Client: What surface does the binder cover? The target is a twin-arginine translocation signal domain-containing protein from an Acidobacteriota bacterium, and the binder has two helices and 65 residues.

Target: MQPITRRKFSQIISAAGLAGTALLETMYAEMQDAGGISLESVRSFLALSGTKVQDDQIVSVQASLERALDSMKRIRDRTVPQNREPAVIFRVRR

Starting binder: MSENEEKIITIIIIFIGLILLPEIIEEYREQGLNPEEYMDEIMDITYDEAEKIAEEIMEEEKKQQ

Computed backbone of the complex, before any changes:
Amino acid sequence: MQPITRRKFSQIISAAGLAGTALLETMYAEMQDAGGISLESVRSFLALSGTKVQDDQIVSVQASLERALDSMKRIRDRTVPQNREPAVIFRVRR
Amino acid sequence: MSENEEKIITIIIIFIGLILLPEIIEEYREQGLNPEEYMDEIMDITYDEAEKIAEEIMEEEKKQQ
């Protein structure tokens, strides 16, 4: 299954730049402060990605983005160095 | 897969990609590599990881319906 091409993915990610970084920081802050991202942030991301969804899907998108943030927080917590000498795992590349 | 599901997984792939890209770039820098020389490889890795995570998220959502 290929819902988006690699080329289109790269174009969107490259074009997002600082705006994408700022939006992510906002969303992380909303998760910490309110326990969930705002619909305003969801709409901003949809505009950045060039994707439109029907109004009845906005809440589903919100839930999926929140789940993604939780998943990435769990990954970061495992790989972030602590005060003691934690193991550092190198990714293997072809 | 329905048209709406394709849109949602696309949104998630892009979202995860935005989170992962700077982390993968920093991994290259920590190893002493210049990310600009490896950007094609970095983008491929970012896409593959983002797609994998997005599929896991979508599968979890289906189980809860």

Consultant: It covers a mostly helical, hydrophobic surface that includes target F9, I13, L24, F45 and M72, with arginines at the rim and the N-terminal loop alongside. The structures, and every verdict on whether binding rises, falls or holds, are computed rather than measured. Each candidate is compared with the reference, the best design so far.

Client: What happens with I9E, I14P and I19Y in the binder's first helix?

Consultant: Predicted binding is weaker. Binder E9 loses target P3, P14 loses target S49, and Y19 keeps target M72 but not L24. Proline also lacks the backbone NH a helix needs, which may add to the cost.

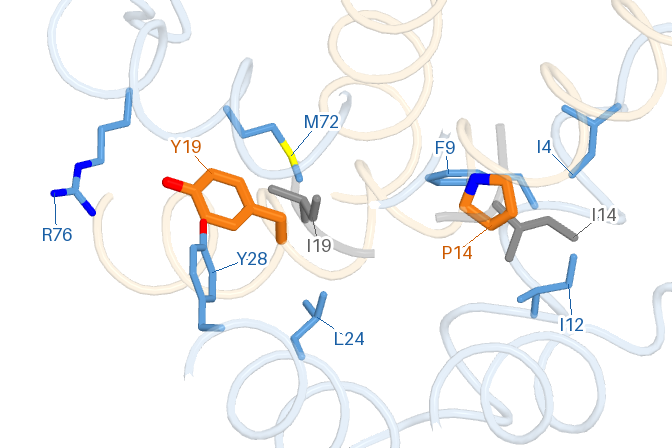
I14P and I19Y near target I4, I12, L24 and M72, with old side chains gray, new ones orange and target residues blue. Dashes in these pictures mark polar contacts in a single prediction; a bond that most other predictions lack is treated as absent in the text.

Client: And E6Q with K52E?

Consultant: The candidate scores level with the reference, which stays. Binder position 6 only grazes the target's N-terminus either way, and 52 goes from no lasting contact to brushing target R94.

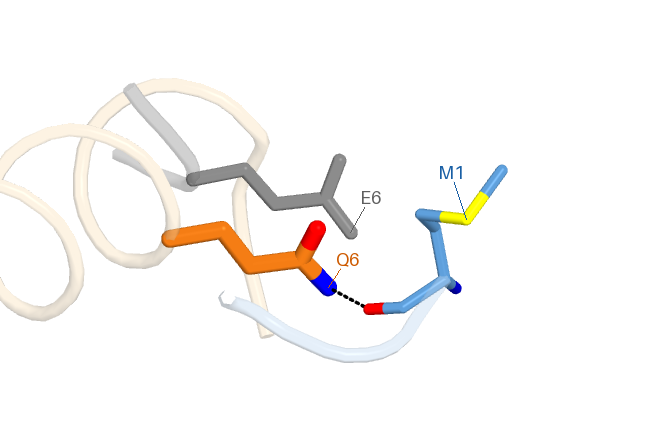
E6Q beside target M1.

Client: How about N4S and E61D?

Consultant: Predicted binding is essentially unchanged. Binder S4 gains a hydrogen bond to target Q57, while the shorter D61, in the second helix, loses one to target S64 but keeps the salt bridge to R67. The effects may cancel.

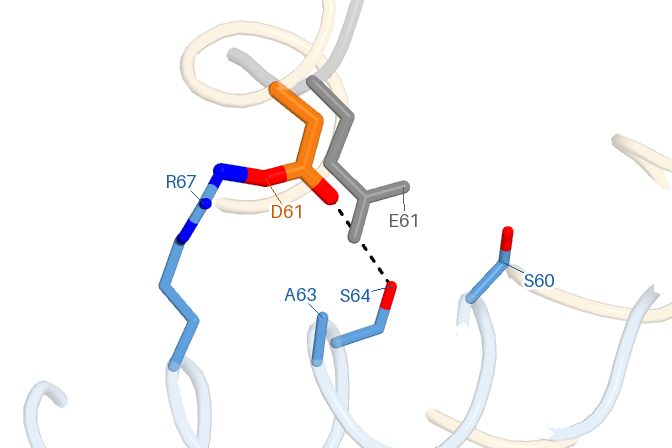
E61D with target S64 and R67.

Client: What do I9V and I24H do?

Consultant: They make no real predicted difference, so the starting design remains the reference. Binder V9 rests on target P3 as isoleucine does, and neither residue at binder 24 holds the target.

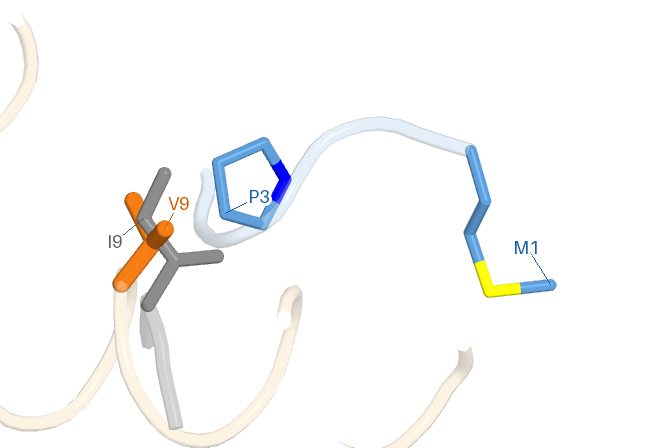
I9V near target M1 and P3.

Client: What about E6Q, I11L and F15M?

Consultant: That is a predicted gain, and all three swaps carry forward. Binder Q6 still skims target P3, and L11 keeps target F45, L46, T51 and V61. M15 gives up target L24 and M27 but stays against F45, L65, A68 and L69. Flexible methionine may fit this patch better than a rigid ring, though no swap is isolated.

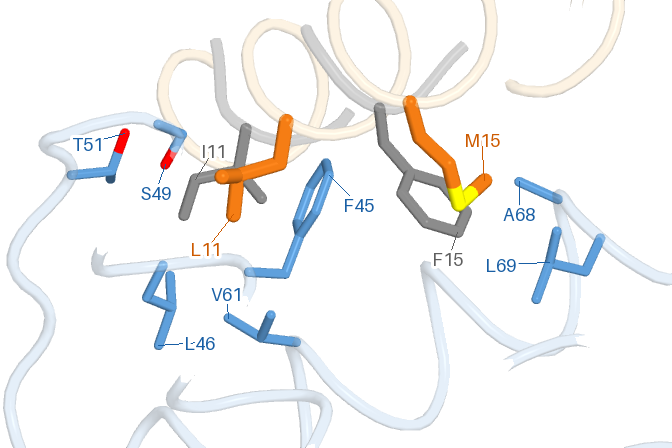
F15M and I11L among target F45, L46, V61 and L69.

Client: Suppose the binder takes L18W and E49L?

Consultant: It is expected to be a weaker binder. Binder L18 touches target I13 and L24, W18 adds A16, G20, F45 and L48, and binder L49 hardly meets the target. The wider contact doesn't explain the loss; the large ring or the missing acid could be responsible.

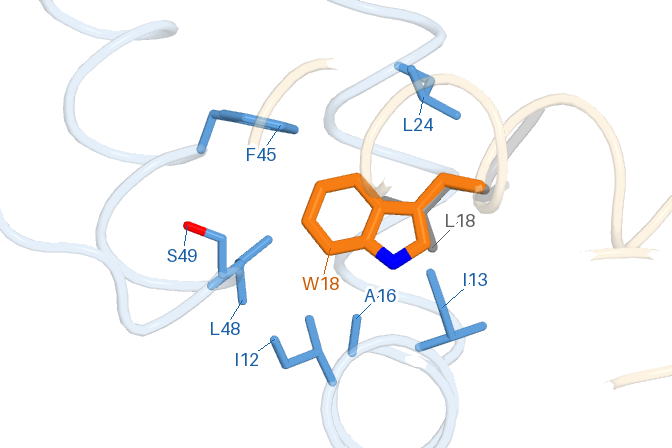
L18W with target I13, A16, L24 and F45.

Client: And L18F with K52E?

Consultant: This scores above the reference and replaces it. Binder F18 keeps target I13 and L24 and adds A16, G20 and F45. E52 has no stable contact, so the likelier cause is a phenyl ring filling the space beside the target's small alanine and glycine.

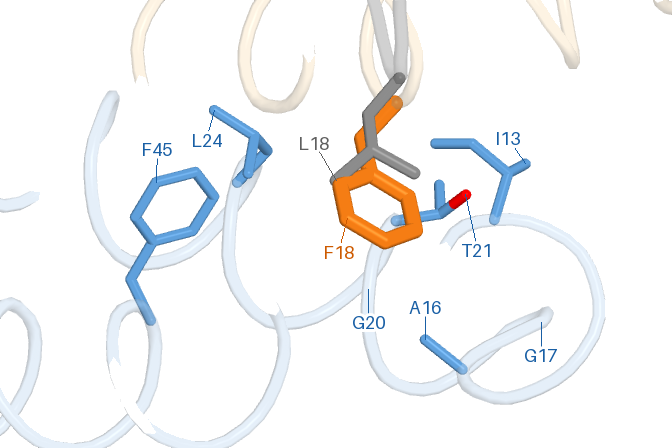
L18F with target I13, A16, G20, L24 and F45.

Client: How do F18W, E52D and E61R fare?

Consultant: Predicted binding is much weaker. Binder W18 adds target L48 to phenylalanine's contacts, and position 52 stays unengaged. Binder R61 puts a positive charge near target R67, which glutamate only brushes, so repulsion may compound a poor tryptophan fit.

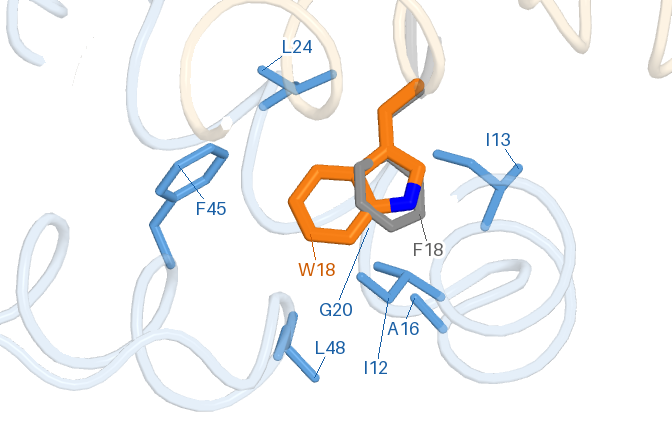
F18W with target I13, L24, F45 and L48.

Client: What of I19V, D48N and E49V?

Consultant: They bring a predicted loss. The smaller binder V19 no longer reaches target Y28, neutral N48 forfeits the salt bridge to target R6, and V49 loses a faint touch on target N83 and R84. Both packing and charge pairing appear to suffer.

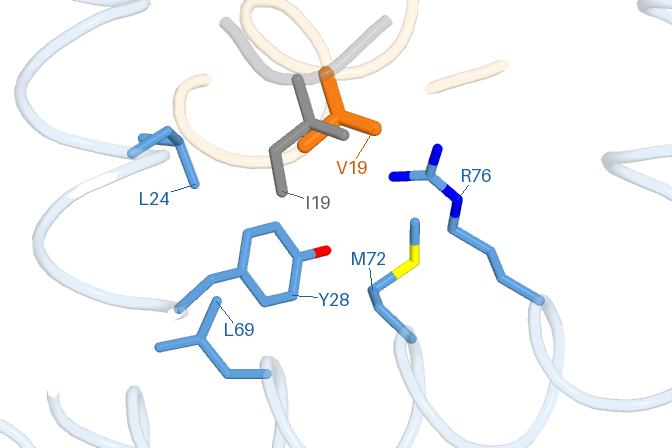
I19V with target L24, Y28 and M72.

Client: What if M15F comes with E49Q?

Consultant: The candidate scores far below the reference. Binder F15 adds target M27, but binder I8, I12 and I19 lose contacts with target S64, A68 and Y28 respectively, as though the ring displaces its helix. Binder Q49 lets go of the target and may share the blame.

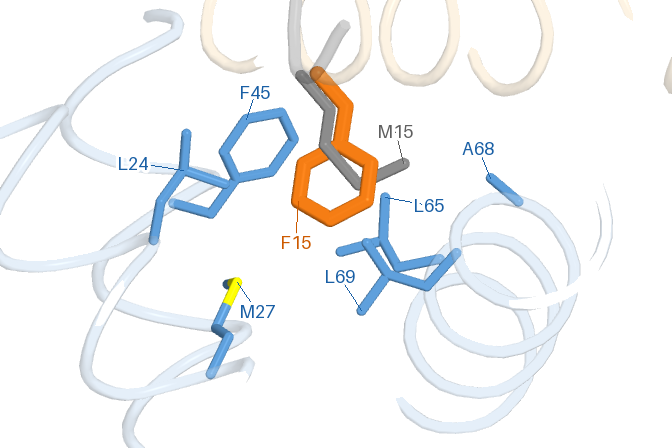
M15F among target L24, M27, F45 and L69.

Client: And E37Q with I57V?

Consultant: This is expected to be a stronger binder, and it becomes the reference. Binder 37 stays clear of the target. V57 keeps target A68 and S71 and trades I75 for M72, while binder E60 and E61 gain contacts with target S71, R67 and A68. Perhaps the smaller side chain lets the second helix settle.

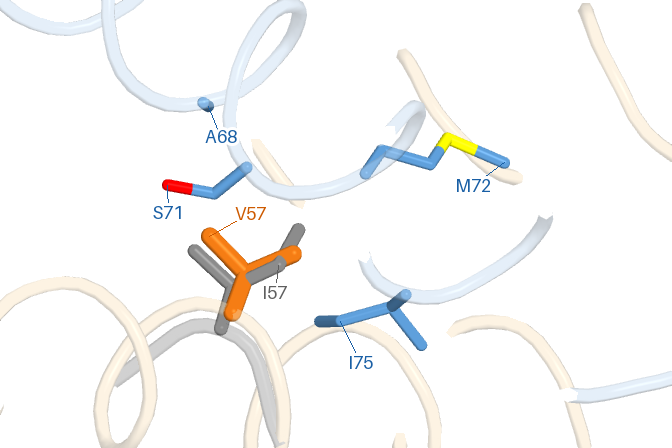
I57V with target A68, S71, M72 and I75.

Client: What comes of I12Y, F18W and E60Y?

Consultant: A large predicted loss. Binder Y12 adds a hydrogen bond to the backbone of target S64, and W18 again reaches target L48. But binder Y60 abandons glutamate's salt bridges to target R74 and R78 and its packing on S71 and I75, a plausible cost.

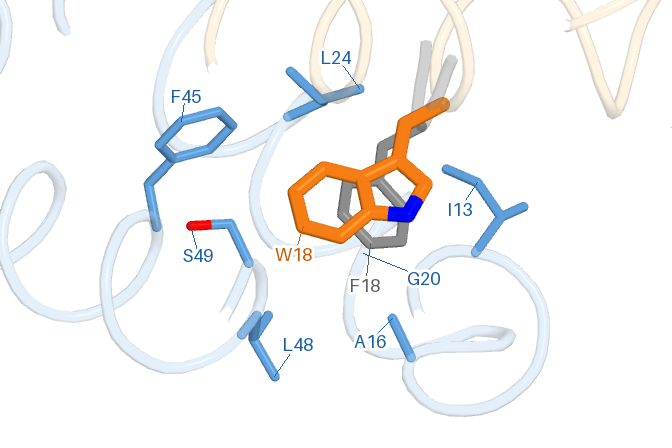
F18W beside target A16, G20, F45 and L48.

Client: How about I24V and E61I?

Consultant: Predicted binding is weaker. Binder I24 leans on target R84 in this reference; valine does not, and binder E27 loses its salt bridge there too. Binder I61 still touches target R67 but lacks glutamate's hydrogen bond to the A68 backbone.

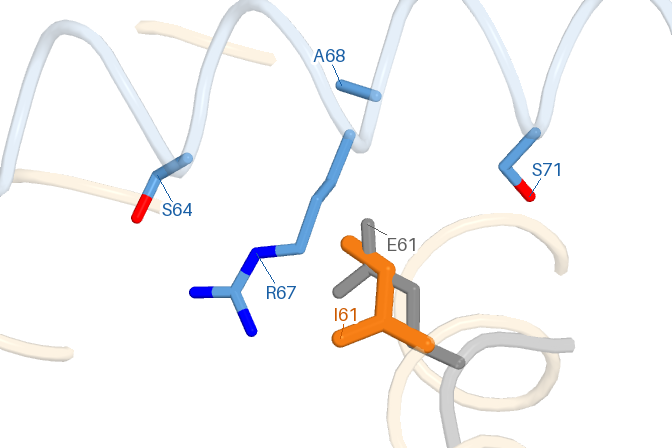
E61I with target R67 and A68.

Client: And Y28W with Y47F?

Consultant: The pair scores below the reference. Binder W28 lies on target P86, as tyrosine does. Without a hydroxyl, binder F47 loses the hydrogen bond to the backbone of target I4, while staying on T5, R6 and F9. Either swap could be the cause.

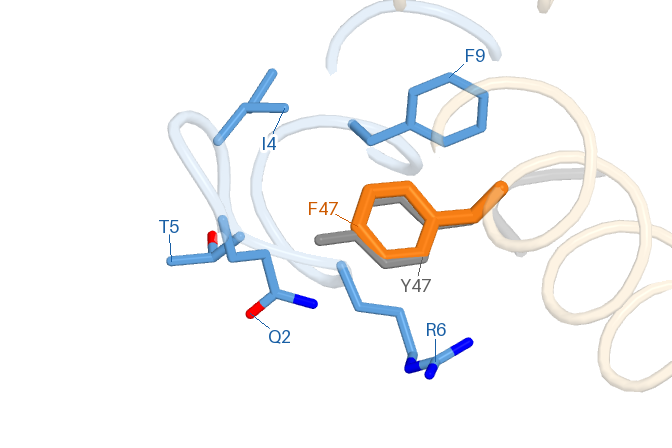
Y47F with target I4, T5, R6 and F9.

Client: What do K7N and I24Y do?

Consultant: The result is expected to be a much weaker binder. Binder N7 touches target T51 but loses lysine's hydrogen bond to the K52 backbone, probably for lack of reach. Binder Y24 also drops the contact with target R84.

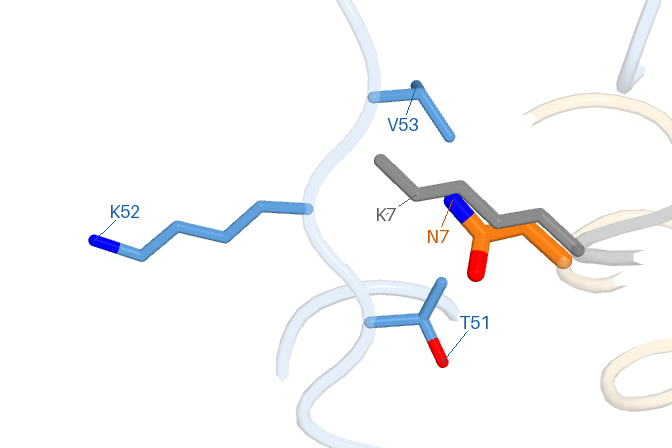
K7N near target T51, K52 and V53.

Client: What about F18A and Y28I?

Consultant: Predicted binding is far weaker. Binder A18 retains only target L24, presumably leaving a hollow by I13, A16, G20 and F45. Binder I28 also comes away from target P86.

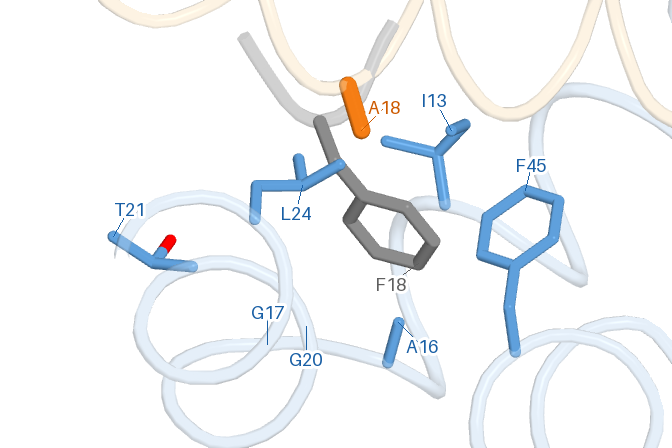
F18A with target I13, A16, L24 and F45.

Client: And I24V with E49M?

Consultant: That is a large predicted loss. Target R84 loses packing from binder 24 and salt bridges from binder 49 and 27. Every candidate replacing E49 scores below its reference, hinting that the acid matters, though it never changes alone.

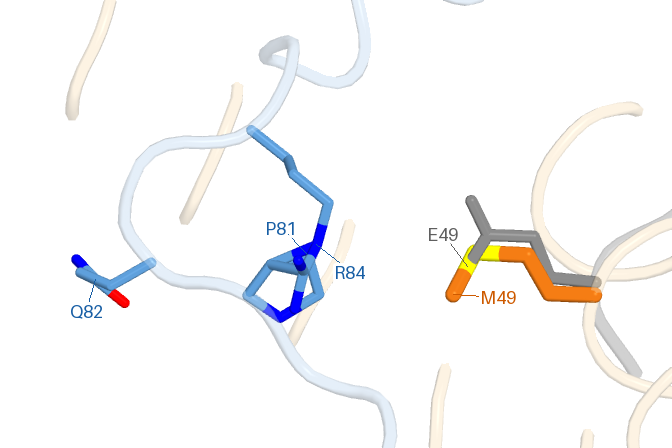
E49M near target P81, Q82 and R84.

Client: How does T10N with Y47F fare?

Consultant: Predicted binding is stronger, and both swaps are kept. Binder T10 hydrogen-bonds to the backbone of target P3, whereas N10 bonds to that of Q2 and I4, and binder Q6 now lies along target M1 to P3. Binder F47 again loses its bond to target I4. Asparagine may take over that role, which would explain why Y47F fares differently here than with Y28W.

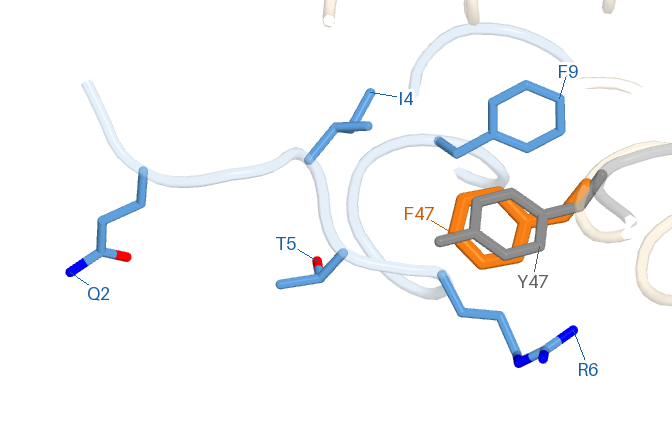
Y47F beside target Q2, I4, R6 and F9.

Client: Which design is best overall?

Consultant: That one, carrying E6Q, T10N, I11L, F15M, L18F, E37Q, Y47F, K52E and I57V. It scores far above the start, and its interface is confidently predicted.

Final binder: MSENEQKIINLIIIMIGFILLPEIIEEYREQGLNPEQYMDEIMDITFDEAEEIAEEVMEEEKKQQ

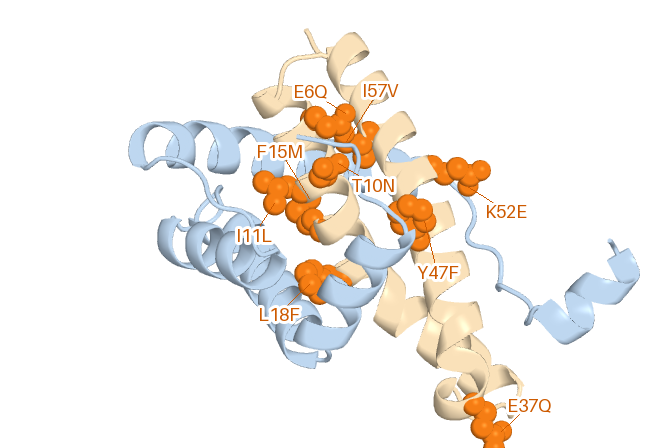
The final complex, with the target pale blue, the binder pale orange and side chains that differ from the start as orange spheres.

Client: So what does this target want from a binder?

Consultant: The predictions favor well-sized hydrophobic side chains on the first helix: binder L11, I14 and M15 around target F45, F18 by target A16 and G20, and I19 against target L24, Y28 and M72. On the second helix, they favor a compact V57 by target A68 and an aromatic ring at 47 on target F9.

At the edges, they favor hydrogen bonds to the target backbone from binder K7 and N10, and acids facing the target's arginines: binder D48 for R6, E60 for R78, E61 for R67, and possibly E49 for R84.

They disfavor tryptophan or alanine at binder 18, phenylalanine at 15, proline at 14, arginine at 61 and neutralizing those acids. Since the swaps come in groups, each single preference is an inference, and extra contacts alone do not ensure stronger predicted binding.